Student: One aspartate catches my eye in this target, a TUDOR domain-containing protein annotated as hypervirulence associated, from Agaricomycetes. It sits on a strand, and a helix rich in glutamates follows it in the chain. The binder is a nanobody. Here are the two starting sequences.
Target: MSSSHVKDKHSEPIRVGDTVASKARGGRQYGEVTDIVTTKEEAEEAGAKNPPKVLYEDQHGHLVSHNPGTVVHGEDPTK
Starting nanobody: QVQLVETGGGLVQPGGSLRLSCTASGFDGDIVLSTWYRQAPGKQRELVAVIFSRRGRTNYTDSVRGRFTISRDNTKNMVYLQMNSLKPEDTAVYYCNVDFGTSWGQGTQVTVSS

Structure prediction before any mutation:
């Protein structure tokens, strides 16, 4: 019924539709959050491993997943 | 080449309902997920809903959760958005996409006005 929000690196709540960014091999990945999974059942439904995870489409069109504490809001993961 | 065609938009009073349809063609391979976006005048296109093909998991932005339902017909590569309890702030051009592709359809206009 109700869902818990996970928080980004700066303890800001992450919601579906937010723009987030993380560091990645070869640069950065950023995009709009499509899903947030906090249980193993949710992760399996979304194709992610080791919840909690934030899933988003990166700027190259790939679905990526990252630990919530490793992302920041916005497109610049160094902020 | 991927082609996306959105239909079902229209003019509706607040509290009304519309059902949008999206036909995806020209896609090579299985679709992993499908999305609906919307873009109001003067705003950036924003995510509305997502459905994952494998197990049908869905998600929504908070502004539409509980009012909109995304669904998919796996046999026809059709994606739908059932929009209930429409509000003036839902007024926008609605677009679908598959697997975050770079091809976009023309969209379908939804106008909610009393």
């Amino acid at each position: 019924m109700s869902s818990s929000h996970v928080k980004d690196k700066h303890s800001e709540p992450i919601r579906v539709g937010d723009t987030v960014a993380s560091k990645a091999r070869g640069g950065r990945q950023y995009g709009e959050v499509t899903d947030i999974v906090t249980t193993k059942e949710e992760a399996e439904e979304a194709g992610a491993k080791n919840p909690p995870k934030v899933l988003y489409e990166d700027q190259h069109g790939h679905l990526v997943s990252h630990n919530p504490g490793t992302v920041v809001h916005g497109e610049d993961p160094t902020k | 080449q991927v082609q996306l065609v959105e239909t079902g938009g229209g003019l509706v009073q607040p509290g009304g309902s519309l059902r949008l349809s999206c036909t995806a063609s020209g896609f090579d391979g299985d679709i992993v997920l499908s999305t609906w976006y919307r873009q109001a005048p003067g705003k950036q296109r924003e995510l509305v809903a997502v459905i994952f093909s494998r197990r049908g998991r869905t998600n929504y932005t908070d502004s539409v959760r509980g009012r909109f339902t995304i669904s998919r017909d796996n046999t026809k590569n059709m994606v739908y958005l059932q929009m209930n309890s429409l509000k003036p702030e839902d007024t926008a051009v609605y677009y679908c996409n598959v697997d975050f592709g770079t091809s976009w359809g023309q969209g379908t206009q939804v106008t909610v006005s009393s």

Tutor: That aspartate is D35. The helix after it carries E42, E44 and E45, while L55 and L63, on other strands, offer greasy surface. So the site mixes acid with oil, and each edit asks what suits that mixture. Everything here, poses and binding outcomes alike, is computed rather than measured, and only experiments could confirm it. Residues are numbered straight along each chain, not by an antibody scheme. The starting design has no pose the model trusts.

Student: Begin with R57->Y, in the binder's CDR2. It swaps a long, positively charged side chain for an aromatic one. Does the variant gain or lose affinity for the target?

Tutor: It is predicted to lose affinity, so the starting design remains the best design so far. Neither version has a trustworthy pose, so no contact explains the drop. Losing a positive charge opposite an acidic target may contribute, but that is only an inference.

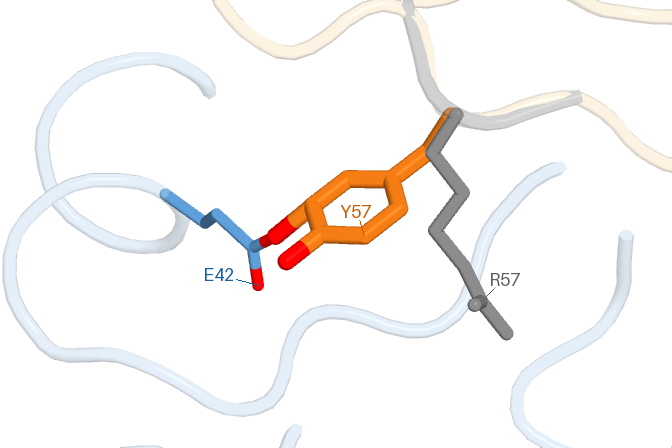
Close-up of R57->Y, with the old side chain in gray, the new one in orange and target residue E42 in blue; the old binder is laid onto the new pose. These views use one predicted model apiece and draw its polar contacts as dashes; the text goes by what most predictions agree on, which may be fewer bonds.

Student: Then R57->K keeps the charge. If it were adopted, would it be worth keeping for binding purposes?

Tutor: No, binding is predicted to decline with it, and the edit is dropped. The pose is again unreliable before and after. Since lysine is also positive, charge alone can't account for both results at this position. Arginine's broader, flatter head, which can form more hydrogen bonds, may matter too.

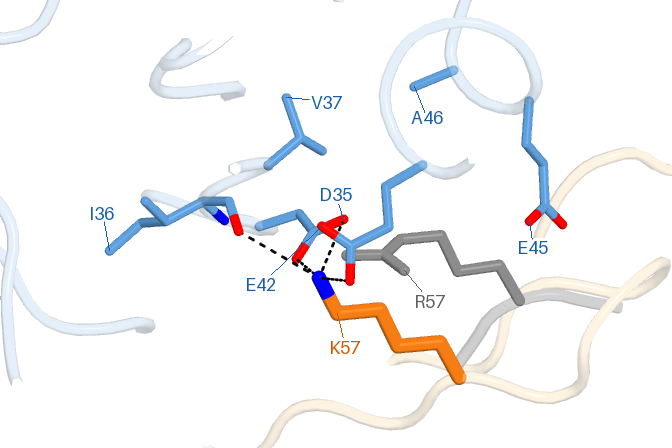
Close-up of R57->K, with target residues D35, I36, V37, E42, E45 and A46 drawn.

Student: Two positions back in CDR2 is another arginine. Is R55->S harmful or helpful?

Tutor: Harmful, by the prediction, so R55 stays. Serine is short and uncharged, so it gives up both reach and positive charge. That is a plausible reason, but with no dependable pose for either version, the contacts can't confirm it.

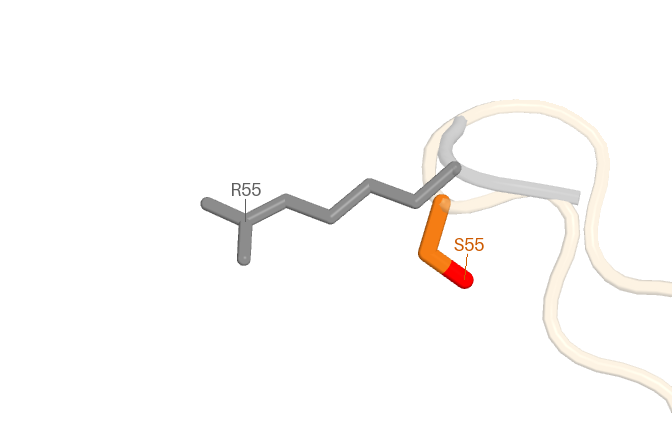
Close-up of R55->S, with the old binder laid onto the new pose; no target residue is close enough to be drawn.

Student: And R55->K, which holds on to the charge? Keep, cut, or indifferent?

Tutor: Cut; predicted binding worsens, and the best design so far is still the starting one. The charge is preserved, so its loss can't be the reason. The model offers no reliable pose on either side of the edit, and the result stays unexplained.

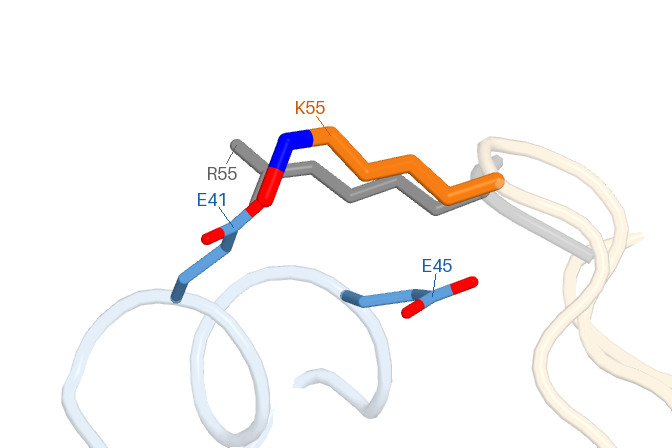
Close-up of R55->K, with target residues E41 and E45 drawn and the old binder laid onto the new pose.

Student: Next is F52->S, also in CDR2. A large aromatic ring becomes a small polar side chain. Does affinity go up or down?

Tutor: Down, according to the prediction, and F52 is retained. Serine gives up most of the greasy surface phenylalanine could offer the target, which may be the cost. With both poses uncertain, that rests on general chemistry, not on observed contacts.

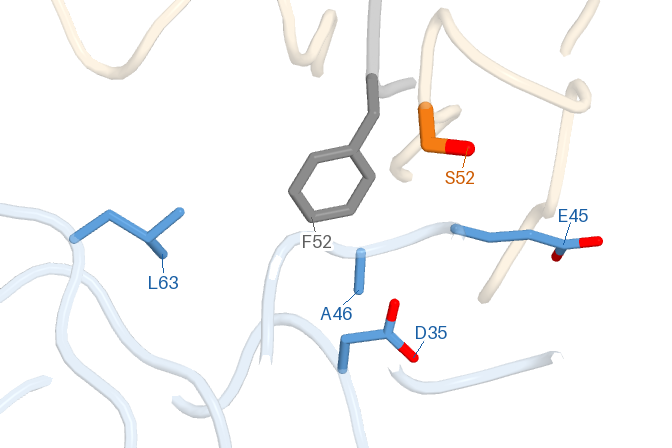
Close-up of F52->S, with target residues D35, E45, A46 and L63 drawn.

Student: Now CDR3. F100->D replaces a bulky ring with a smaller, negatively charged side chain. Would it be worth keeping?

Tutor: Yes, binding is predicted to improve with it, and this variant becomes the best design so far. F100 had no trustworthy pose; D100 has one, with light contact to the target's E57, H60 and G61. Attraction of charges is an unlikely reason, because E57 is also an acid. The smaller size may be what helps.

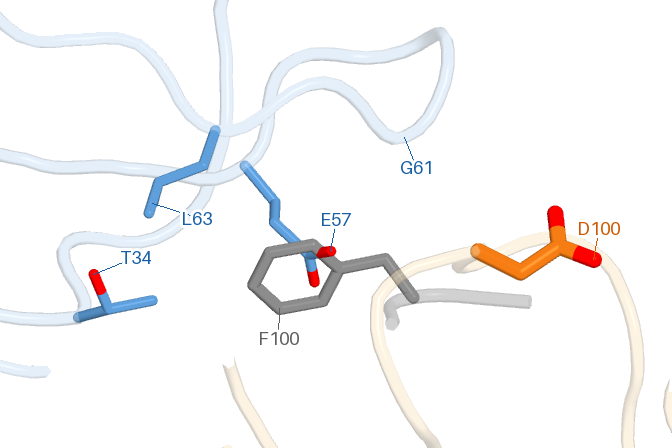
Close-up of F100->D, with target residues T34, E57, G61 and L63 drawn.

Student: With a pose to read, what do F52 and R57 do in it? And is the double edit F52->N with R57->Y harmful or helpful?

Tutor: Harmful, and the predicted loss is large, so both edits are rejected. In the best design so far, F52 lies against D35, A46 and L55 of the target. R57 forms salt bridges with D35 and E45, touches E42, and its side chain hydrogen-bonds to the backbone of I36. The variant has no reliable pose. It removes a greasy ring and a positive charge together, so the damage can't be assigned to either one.

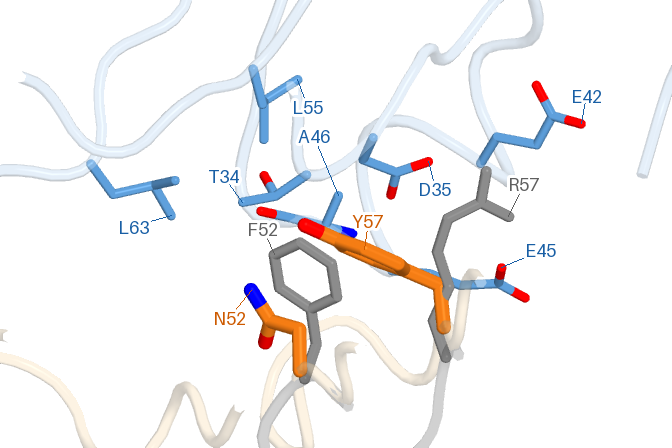
Close-up of F52->N and R57->Y, with target residues T34, D35, E42, E45, A46, L55 and L63 drawn; the variant is laid onto the earlier design's pose.

Student: Back to CDR3, where D100 makes its light contacts with E57, H60 and G61. D100->Y puts an aromatic ring there. Keep, cut, or indifferent?

Tutor: Cut; binding is predicted to be far worse, and D100 stays. The trusted pose disappears, and those contacts with it. Tyrosine is much larger than aspartate, so crowding beside E57 and G61 is a reasonable inference.

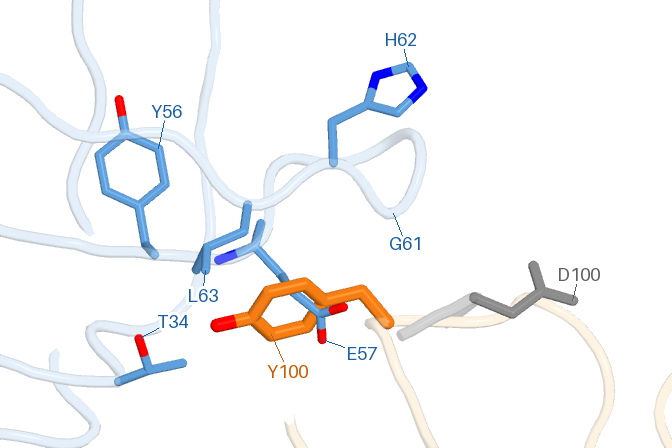
Close-up of D100->Y, with target residues T34, Y56, E57, G61, H62 and L63 drawn; the variant is laid onto the earlier design's pose.

Student: F52->Y is gentler: the ring stays and gains a hydroxyl. Does the variant gain or lose affinity?

Tutor: Neither; predicted affinity is about the same, so F52 is left in place. Y52 still rests on D35 and A46, exchanges L55 for L63, and adds a hydrogen bond to T34. Elsewhere, the binder's L33 loses its contact with E57, and R57 loses its hydrogen bond to the I36 backbone. Those gains and losses may roughly cancel.

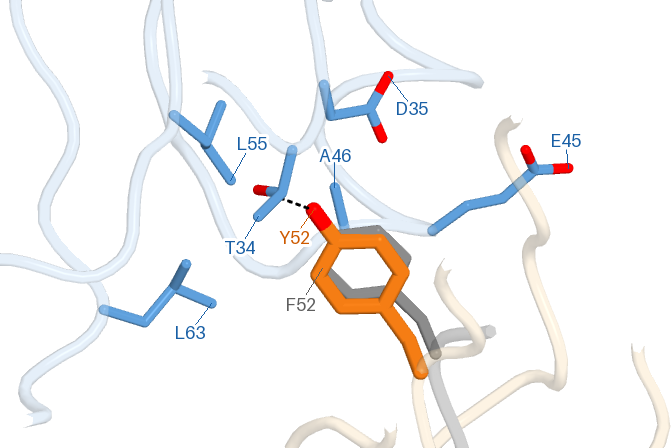
Close-up of F52->Y, with target residues T34, D35, E45, A46, L55 and L63 drawn.

Student: V32, in CDR1, has only a slight contact with the target's L63. Would V32->I, a slightly larger greasy side chain, be worth adopting?

Tutor: No, binding is predicted to decline, and V32 remains. The variant loses its confident pose. Isoleucine is as greasy as valine, so greasiness is not the issue; the added bulk may be, though the contacts don't settle it.

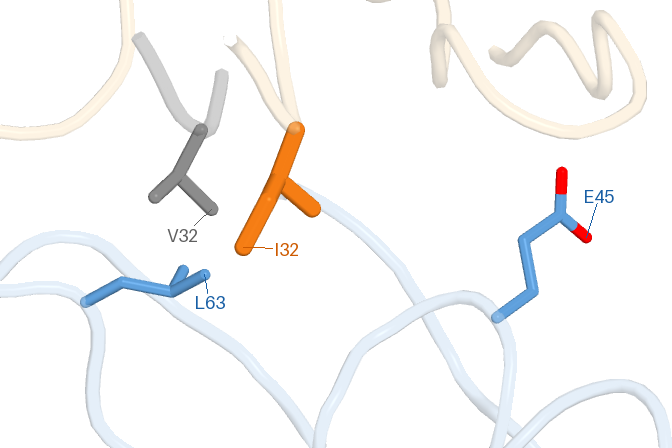
Close-up of V32->I, with target residues E45 and L63 drawn.

Student: Its neighbor L33 sits against T34 and E57, while R55 lies along E45. Is the pair L33->M and R55->N harmful or helpful?

Tutor: Harmful, with a large predicted loss, so neither edit is carried forward. No trustworthy pose survives. R55->N removes a positive charge beside an acid, which could well hurt, but L33->M changed at the same time and its share can't be separated.

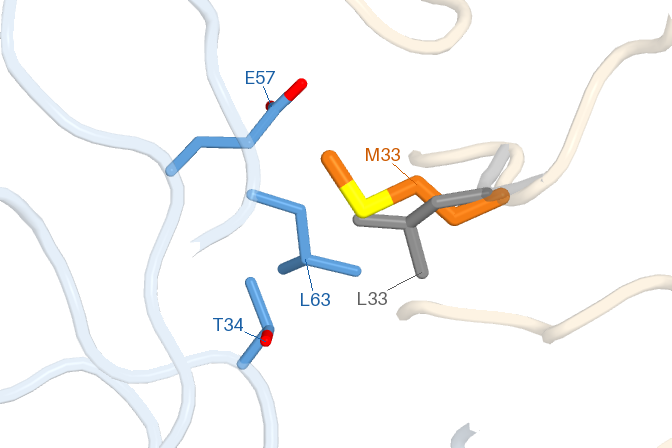
Close-up of L33->M, from the variant that also carries R55->N, with target residues T34, E57 and L63 drawn; the variant is laid onto the earlier design's pose.

Student: D99, in CDR3, lightly touches E57 and G61. D99->I trades its negative charge for a greasy side chain. Your call?

Tutor: Keep; binding is predicted to improve, and this is now the best design so far. I99 rests more fully on E57. Removing an acid that faced another acid probably eases repulsion. Elsewhere, R55 gains a salt bridge with E44, while L33 gives up its contact with E57.

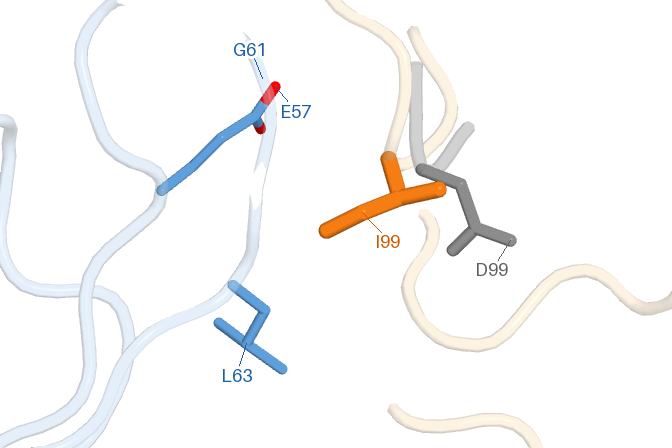
Close-up of D99->I, with target residues E57, G61 and L63 drawn.

Student: The background has changed, so try F52->Y again. F52 still covers D35, A46 and L55. Does affinity move this time?

Tutor: No, it is predicted to hold about level, and F52 stays. Y52 keeps D35 and A46, loses L55 and gains a hydrogen bond to T34. One greasy contact traded for one polar contact would fit a flat result.

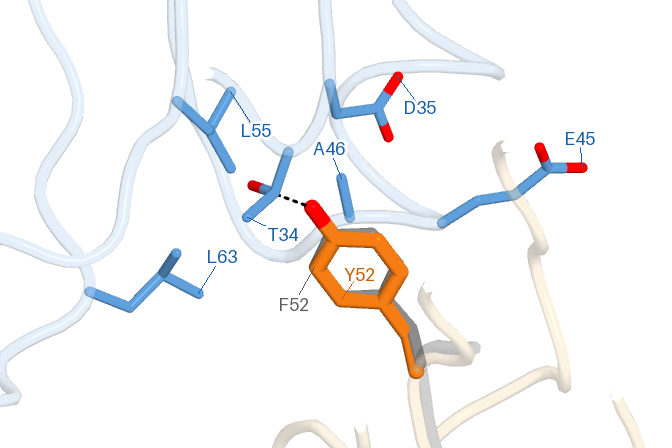
Close-up of F52->Y in the newer background, with target residues T34, D35, E45, A46, L55 and L63 drawn.

Student: R54, in CDR2, has only a light touch on E44. Would R54->K be worth keeping?

Tutor: Not especially; predicted binding hardly changes, so the arginine stays. K54 has no steady contact with the target. Since R54 was contributing little in this pose, there was probably little to lose.

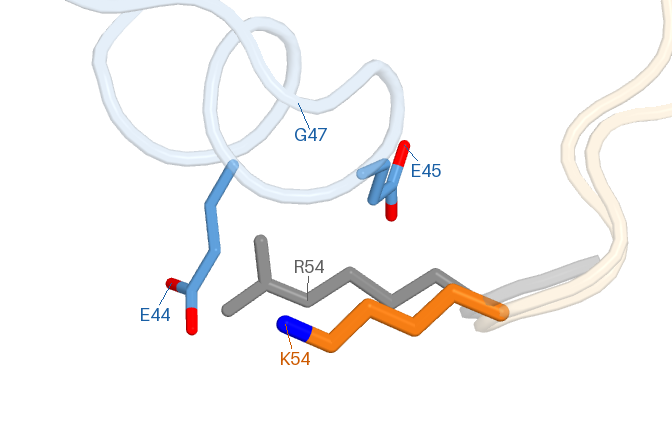
Close-up of R54->K, with target residues E44, E45 and G47 drawn.

Student: Now a pair: R55->K in CDR2 and D100->G in CDR3. R55 has its salt bridge with E44 and also lies against E45; D100 grazes E57 and G61. Harmful or helpful?

Tutor: Helpful, by the prediction, and both edits enter the best design so far. K55 keeps the salt bridge with E44 and the contact with E45. The backbone of G100 now hydrogen-bonds to E57 and to the backbone of G61. Glycine, with no side chain in the way, may allow that closer approach. Still, the edits came together, so neither earns the credit alone. Remember that R55->K was predicted to hurt in the starting design.

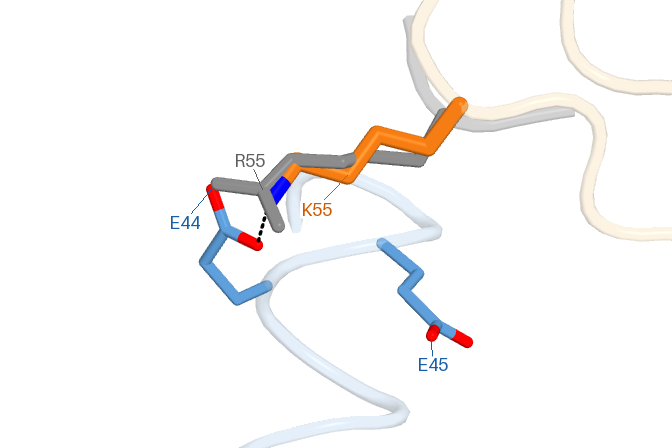
Close-up of R55->K, from the variant that also carries D100->G, with target residues E44 and E45 drawn.

Student: Another pair: F52->K, placing a positive charge near D35, and G100->F, returning a ring to CDR3. Keep, cut, or indifferent?

Tutor: Cut; predicted binding is far worse, and F52 and G100 both stay. The confident pose is lost, along with F52's contacts to D35, A46 and L55 and G100's backbone hydrogen bonds. A bulky ring at 100 may block that close backbone approach, but the two edits can't be separated here.

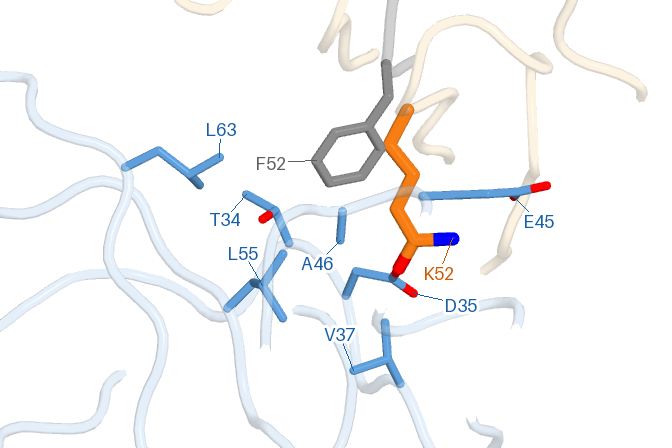
Close-up of F52->K, from the variant that also carries G100->F, with target residues T34, D35, V37, E45, A46, L55 and L63 drawn.

Student: Last, F52->H, a smaller and more polar ring. Does it gain or lose affinity?

Tutor: Neither; predicted affinity is about unchanged, and F52 is kept. H52 hydrogen-bonds to D35 and still rests on A46, but it gives up L55. The framework residue L47 also loses its contact with E32. The new polar contact may offset what goes missing.

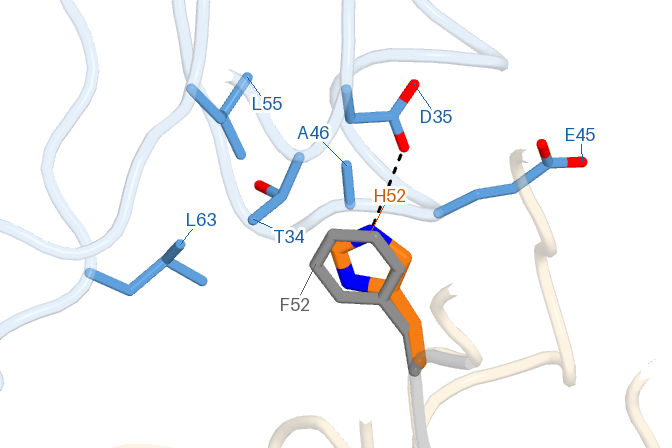
Close-up of F52->H, with target residues T34, D35, E45, A46, L55 and L63 drawn.

Student: So which design finishes on top, and how does it differ from the start?

Tutor: The best overall is the variant with R55->K and D100->G, built on D99->I. Relative to the start, it carries K55, I99 and G100, and it is predicted to bind far better, with a confident pose.
Final nanobody: QVQLVETGGGLVQPGGSLRLSCTASGFDGDIVLSTWYRQAPGKQRELVAVIFSRKGRTNYTDSVRGRFTISRDNTKNMVYLQMNSLKPEDTAVYYCNVIGGTSWGQGTQVTVSS

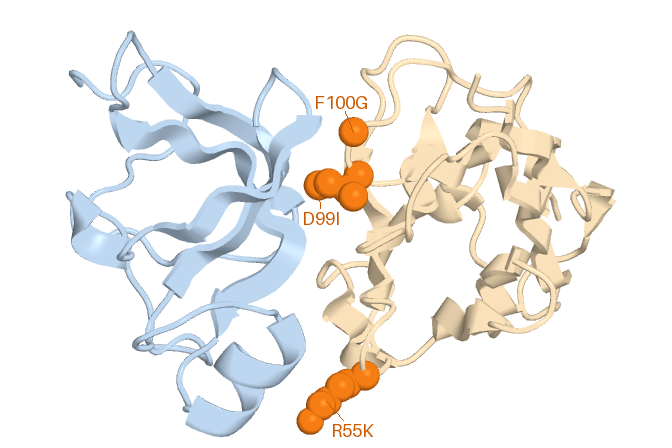
The whole final complex, with the target in pale blue, the binder in pale orange and the side chains that differ from the start as orange spheres.

Student: What does this target want from a binder, then?

Tutor: The predictions favor positive charge from CDR2 against the target's acids. R57 is the clearest case: it bridges D35 and E45, and both tyrosine and lysine were predicted to be worse there, so arginine is favored, not just any positive side chain. R54 and K55 both pair with E44 in the final model. Lysine at 54 came out level when tested earlier. At 55, lysine did well only alongside G100, so its own value is uncertain; serine looked worse, and asparagine failed in a pair.

At 52, they favor a flat aromatic ring over D35 and A46. Phenylalanine, tyrosine and histidine came out about equal, while serine was worse. Asparagine and lysine also fared badly, though each came with a second edit.

In CDR3, they favor a greasy side chain at 99, where I99 meets E57 and L63, and something small at 100, where glycine's backbone reaches E57 and G61. Avoid an aromatic ring at 100, and be wary of an acid at 99, facing E57.

In CDR1, leave V32 alone, since even isoleucine was predicted to hurt. L33 rests on T34, but methionine was tried there only in a pair, so its lesson is open. L47, N59 and D62 also make contacts in the final model, D62 through a salt bridge with the target's R15. None of these three was varied, so how much they matter is unknown.